Fitting a minibinder to the loops of NrdI

Much of this site on NrdI, a class Ib ribonucleotide reductase assembly flavoprotein from Lactobacillales, is made of loops. Exposed backbone and polar side chains lie among aromatic and aliphatic ones, so a binder must cover the greasy patches while satisfying the polar groups beside them.

Target sequence: MNLLYISISGNVRSFAKRIQQLSESKHQENPSFPIIQGKEIHDNSSVVQETEPYVVVVPTYLEGGNGIDSGDQEILTESLGDYLDDQTDRTLCLGIIGSGNKNFAHQYCLTAKQYAKRFNLPFLADFELRGNAKEIETIYLMIADLWQETHKIN

Starting 67-residue minibinder: PDLWKRDLEYDKMFAAVPDATDEEMENFLEEFREPWREVSKLEGEEFEKAWKKLSKRMKKFLDKINQ

Structure prediction before any mutation:
Amino acid sequence: MNLLYISISGNVRSFAKRIQQLSESKHQENPSFPIIQGKEIHDNSSVVQETEPYVVVVPTYLEGGNGIDSGDQEILTESLGDYLDDQTDRTLCLGIIGSGNKNFAHQYCLTAKQYAKRFNLPFLADFELRGNAKEIETIYLMIADLWQETHKIN
Amino acid sequence: PDLWKRDLEYDKMFAAVPDATDEEMENFLEEFREPWREVSKLEGEEFEKAWKKLSKRMKKFLDKINQ
Repeated sequence: MNLLYISISGNVRSFAKRIQQLSESKHQENPSFPIIQGKEIHDNSSVVQETEPYVVVVPTYLEGGNGIDSGDQEILTESLGDYLDDQTDRTLCLGIIGSGNKNFAHQYCLTAKQYAKRFNLPFLADFELRGNAKEIETIYLMIADLWQETHKIN
Repeated sequence: PDLWKRDLEYDKMFAAVPDATDEEMENFLEEFREPWREVSKLEGEEFEKAWKKLSKRMKKFLDKINQ
């Protein structure tokens, strides 16, 4: 399965690499655990229609607002939103994961929550910056459960 | 300056120590969360001076991790 992400500071890229490494270890121990393949979206990325289940990871950069009203405007990460908007069938997207900075209280992971609302998808999880080992394992196991549910329903 | 630029600077400092342990980075987060929030309440020139001073403290803390 794929993990689509955009990385501005390098923190989300670090998360993506480490959760992929964890997934490879988990799959080697038990093949019922999916391998997660990171796919970085850049400003110059060509849109490709996704054909496998995926999750989305987006960091939080906002212009304006205070996290309470509608003044919080996404910045820097628009290319990921555009990529998702160009998907003709988003049912393969299991949901949105946020990277945030808890220093910002009400704005923590707000871009990911905005994506979930915009695309009518679940807000699945959050982690701070690049994530620690506990966050990565917790999120991996949650994604693995969701992935297995999609294969049961078919 | 816009808050997102300061967030990005903070996040880049965090990302610049890829070999730091989870404990070391949790110590950084705990040390600087409240000072960061206090500086964020300031405006104009007072904010700029305080942010520059805080940024130096954060970089110094991270440099010790890399030693």

The binder meets the site with its first two helices and the loop between them. Structures and binding changes are computed, not measured, and reflect how a model rates each variant's interface. Every variant is built on, and compared with, the best design so far, and all mutations are in the binder.

P18H+R33L sharply reduces predicted binding. Binder Arg33 had a salt bridge to target Glu128 and a hydrogen bond to target Asn103, neither of which a leucine side chain can make, while binder Pro18 only grazed target Arg130. Losing the arginine is the likelier cause, but the variant cannot be placed reliably.

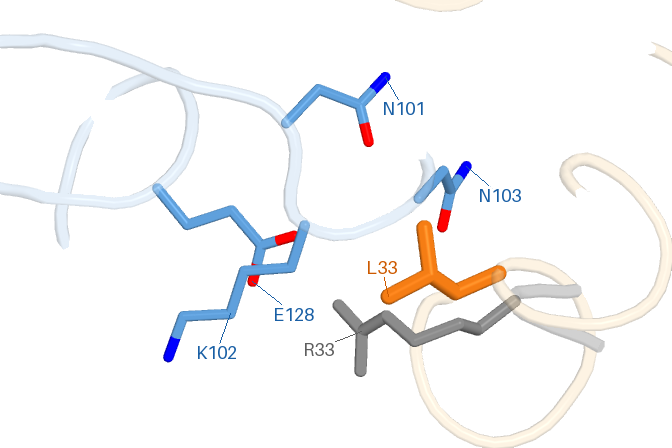
R33L near target Asn103 and Glu128, with the variant overlaid on the earlier pose, the old side chain gray, the new one orange and target residues blue. The close-ups each come from a single predicted structure, whose polar contacts are dashed; only those that persist from model to model count as bonds in the text.

D7N+Y10R+W36F improves predicted binding. Binder Asp7 lay against target Tyr61 and Phe104; Asn7 keeps Phe104 and hydrogen-bonds to target Asn101, perhaps because an amide can donate as well as accept. Binder Arg10 rests on Asn101 as the tyrosine did, and the smaller Phe36 still covers target Asn103 and Phe104. Elsewhere, binder Asp22 gains a salt bridge to target Arg18, while binder Arg33 and Arg37 each give up a hydrogen bond. The credit cannot be divided, and all three mutations are carried forward.

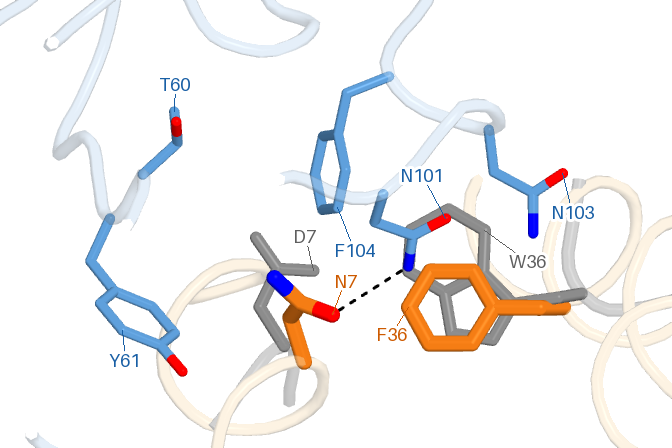
D7N and W36F beside target Tyr61, Asn101, Asn103 and Phe104.

With D2P+F61Y, predicted binding is greatly reduced. Neither binder position touches the target consistently, before or after, yet the Asn7 hydrogen bond and Asp22 salt bridge both disappear. An indirect effect on the binder's shape is possible.

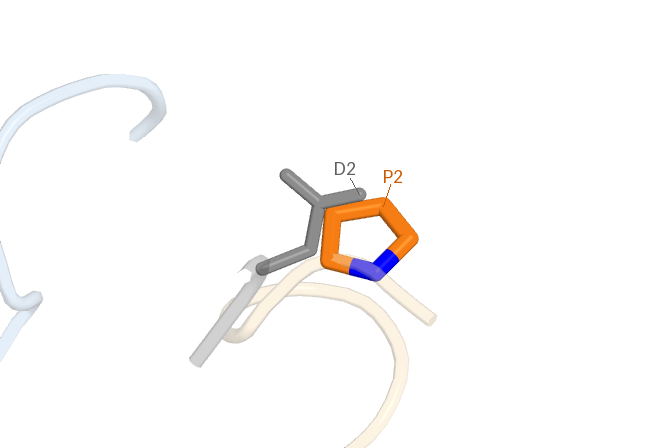
D2P, with no target residue close enough to draw.

D11E+A20V+F36Y reduces predicted binding. Binder Glu11 keeps the aspartate's hydrogen bonds to target Asn11 and Tyr61 and adds one to target Ser9, and binder Val20 sits more fully on target Arg130. However, binder Tyr36 loses target Phe104, and binder Arg10 leaves target Asn101. The lost packing may outweigh the new contacts.

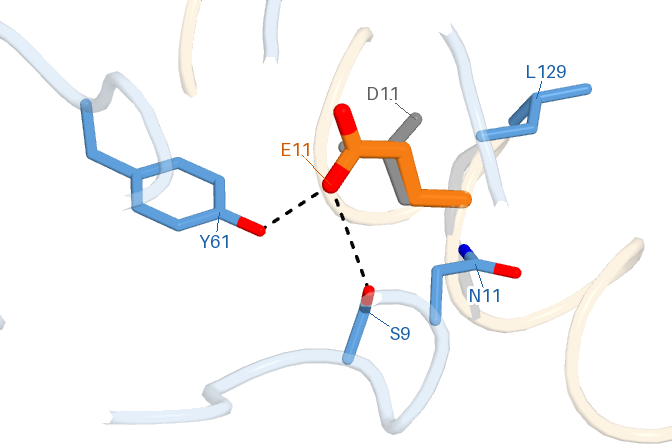
D11E among target Ser9, Asn11, Tyr61 and Leu129.

W4V+F36L brings a steep fall in predicted binding, and no dependable complex emerges. Binder Trp4 spanned target Leu62, Glu63, Ile75 and Leu76, a surface too broad for valine. Leucine also removes the ring that faced target Phe104, so either mutation could be responsible.

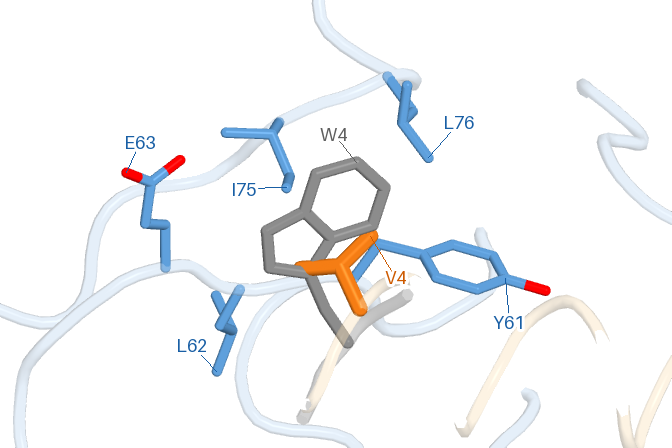
W4V facing target Tyr61, Leu62, Glu63, Ile75 and Leu76.

For L8H+A20E, predicted binding is much reduced and the binder's placement is uncertain. Binder Leu8 nestled against target Ile8, Ser9 and Tyr61, a largely nonpolar spot that may suit histidine poorly. Any attraction between binder Glu20 and target Arg130 does not rescue the pair.

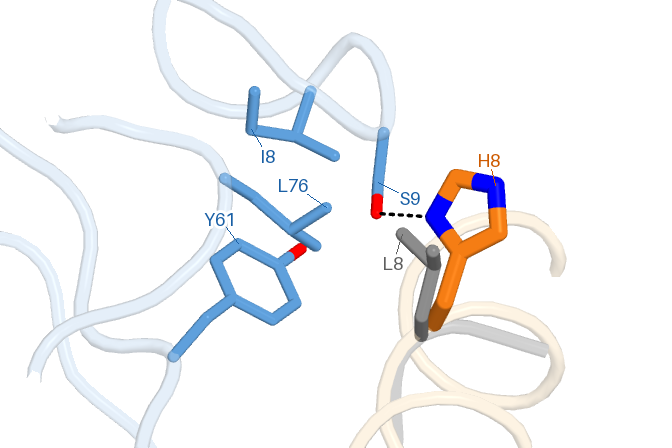
L8H beside target Ile8, Ser9, Tyr61 and Leu76.

F14W+D22Q also cuts predicted binding severely, leaving no trustworthy arrangement. Binder Phe14 lay on target Leu129 and Arg130, where tryptophan may be too bulky. Binder Asp22 paired with target Arg18 and hydrogen-bonded to the backbone of target Ala133; the longer, neutral glutamine cannot keep the salt bridge.

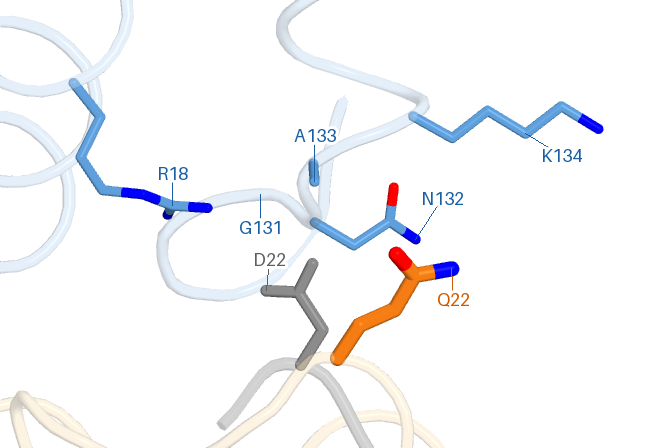
D22Q near target Arg18, Asn132 and Ala133.

F14Y+E26Q reduces predicted binding by a wide margin. Tyrosine adds a hydroxyl to the ring on target Leu129. Glutamine could in principle keep binder Glu26's hydrogen bond to target Asn132 while easing repulsion from target Glu135. That makes the hydroxyl a suspect, but there is no reliable structure to check.

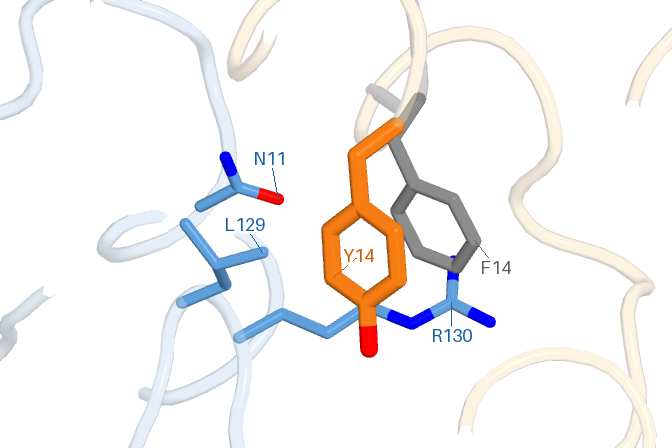
F14Y next to target Asn11, Leu129 and Arg130.

Under D2P+R37K+F61Y, predicted binding is heavily reduced. Binder Lys37 leans on target Asn103, where arginine made a hydrogen bond, and the other two positions still lack lasting contacts. D2P+F61Y already produced a large drop alone, so the lysine need not be at fault.

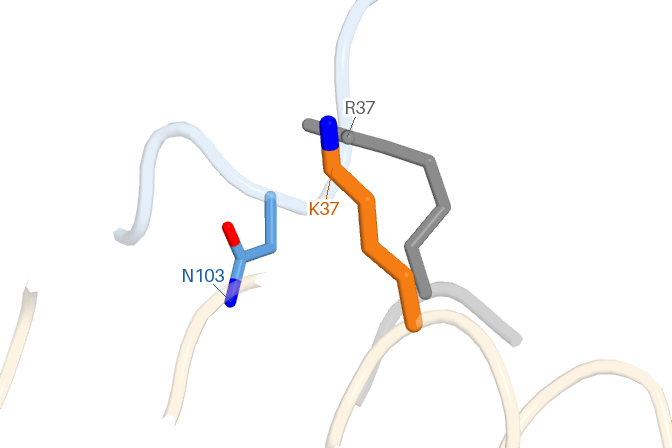
R37K beside target Asn103.

P18E+A20W leaves predicted binding far lower, with the complex poorly defined. Both original residues, in the binder's loop, only brushed target Arg130. Removing a rigid proline and adding a large ring may disturb this loop, which also holds Arg130 through its backbone.

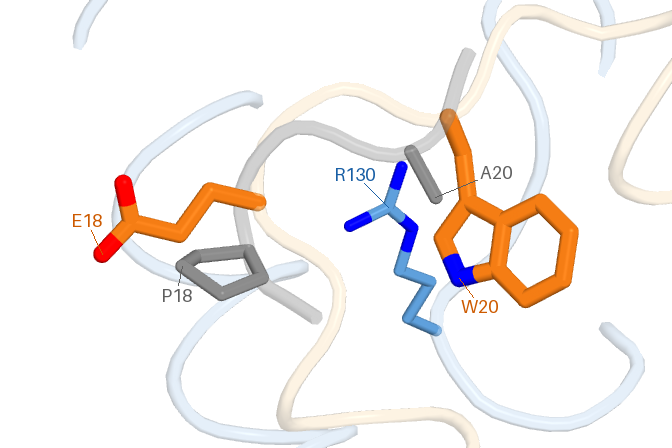
P18E and A20W around target Arg130.

D22Y+R37Q strongly reduces predicted binding and yields no convincing placement. Tyrosine replaces the binder's small carboxylate, paired with target Arg18, with a bulky neutral ring. Glutamine shortens the side chain that reached target Asn103. As with D22Q, the missing charge at position 22 is a plausible cause, though neither variant isolates it.

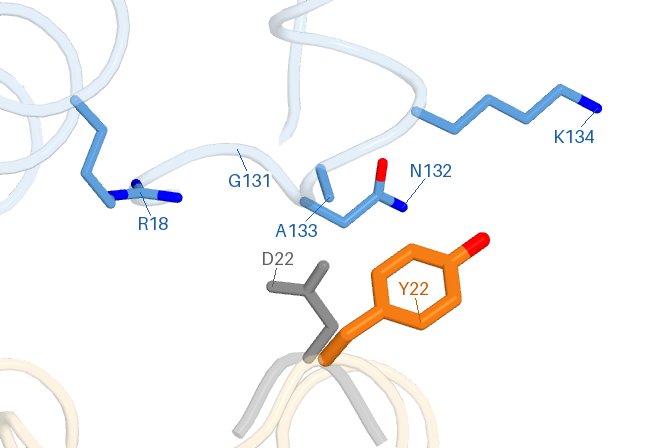
D22Y near target Arg18, Asn132 and Ala133.

With F28Y+F36Y, predicted binding drops a long way. Binder Tyr28 stays on target Leu129, and binder Arg10 gains a hydrogen bond to target Asn101, but binder Tyr36 again loses target Phe104. That repeated loss suggests a hydroxyl fits poorly at position 36, although the one added at 28 may also carry a cost.

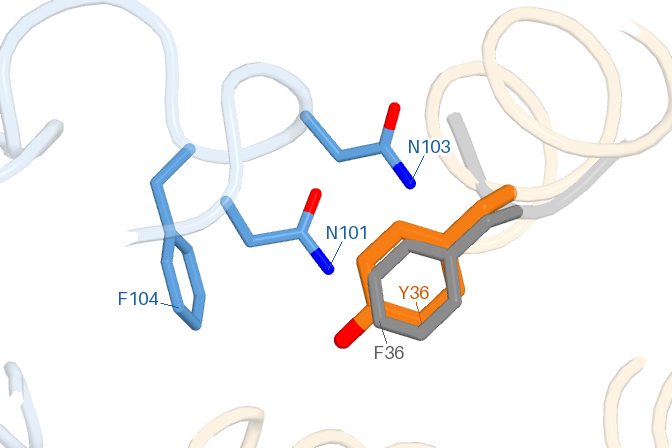
F36Y facing target Asn101, Asn103 and Phe104.

P18I+F32L+F36W greatly reduces predicted binding. Binder Ile18 and Leu32 remain marginal contacts, while binder Trp36 keeps only target Asn103. The first helix loses ground too: binder Leu3 leaves target Phe104, Trp4 leaves target Leu62, and Asn7 loses its hydrogen bond. Tryptophan did reach Phe104 in the starting design, so its fit seems to depend on its neighbors.

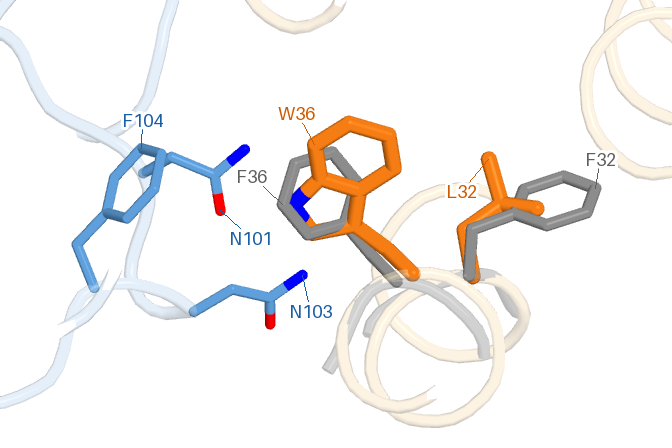
F36W and F32L near target Asn101, Asn103 and Phe104.

D19E+M25T leaves predicted binding essentially unchanged, and neither mutation is kept. Binder Glu19 drops a faint contact with target Arg130. Binder Met25 covered target Leu129, Gly131 and Asn132, whereas threonine only skims Leu129. That packing may be dispensable, or its loss may be offset as binder Glu26 moves clear of target Glu135.

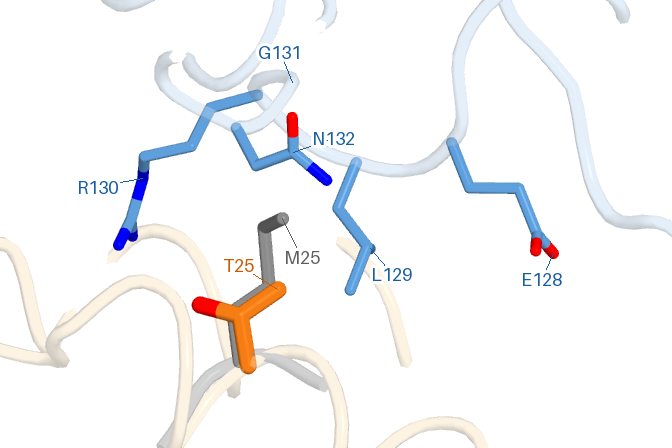
M25T beside target Leu129, Gly131 and Asn132.

After N7Y+A15L+R33Y, predicted binding is drastically reduced and the orientation is unresolved. The variant removes the binder amide bonded to target Asn101 and the charge paired with target Glu128. It also puts leucine where binder Ala15 sat against target Gly10, probably a tight space. Any of these could matter.

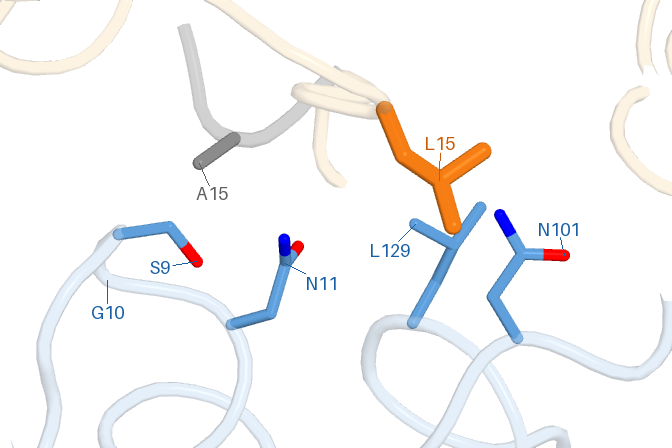
A15L near target Ser9, Gly10 and Asn11, with the variant overlaid on the earlier pose.

R6Y+R37K improves predicted binding, and both mutations are carried forward. Binder position 6 has no persistent target contact with either side chain, and Lys37 trades arginine's hydrogen bond to target Asn103 for a glancing touch. Binder Trp4 now also reaches target Tyr61, which may help, but the mutated residues' own contacts do not explain the gain.

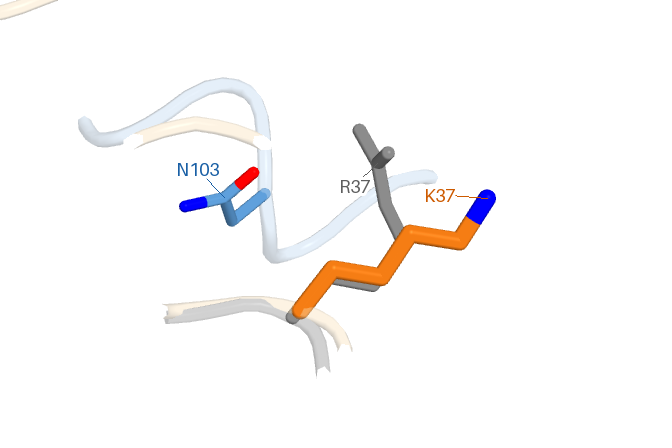
R37K next to target Asn103.

A15E+M25Y+E26Y reduces predicted binding steeply, and no credible complex forms in the model. Glutamate brings size and charge to the close approach at target Gly10. The two tyrosines may crowd target Leu129 through Asn132, and one replaces the carboxylate bonded to Asn132. Their effects cannot be separated.

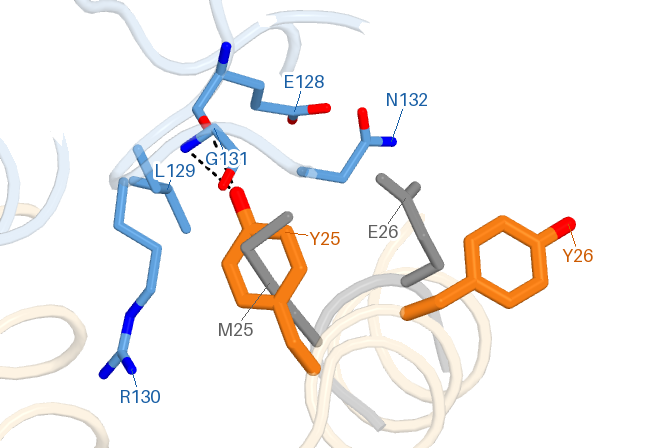
M25Y and E26Y along target Glu128 through Asn132.

The best design overall carries R6Y+D7N+Y10R+W36F+R37K. Its predicted binding is greatly improved over the start, and its interface is modelled with confidence.

Final sequence: PDLWKYNLERDKMFAAVPDATDEEMENFLEEFREPFKEVSKLEGEEFEKAWKKLSKRMKKFLDKINQ

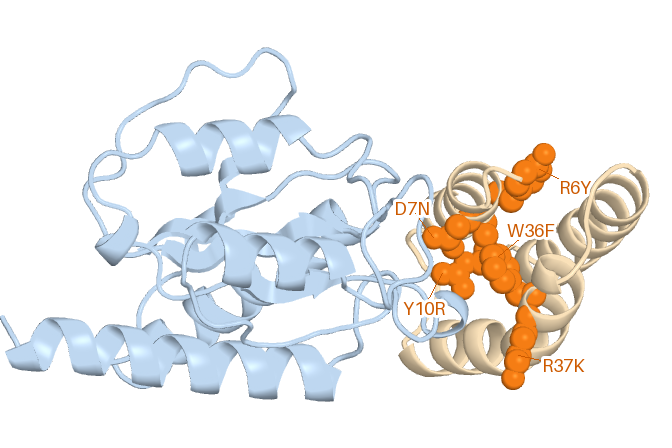
The final complex, with the target pale blue, the binder pale orange and side chains that differ from the start as orange spheres.

Because mutations came in groups, the preferences at single positions are inferences. On the binder's first helix, the predictions favor a broad aromatic, Trp4, over target Tyr61, Leu62, Ile75 and Leu76, with nonpolar Leu8 beside it and small Ala15 against target Gly10. Plain phenyl rings suit binder position 14, on target Leu129 and Arg130, and position 36, on target Asn103 and Phe104.

Around this packing, they favor matched polar groups: binder Asn7 with target Asn101, Asp11 with target Tyr61 and Asn11, Asp22 with target Arg18, Glu26 with target Asn132, and Arg33 with target Glu128. The binder's loop holds target Arg130 through backbone hydrogen bonds, while the packing of binder Met25 and the hydrogen bond of Arg37 appear less important. The predictions argue against shrinking Trp4, enlarging Ala15, adding hydroxyls to the contacting phenyl rings or removing either salt bridge, and they call for care with Pro18 and even with residues that make no steady contact.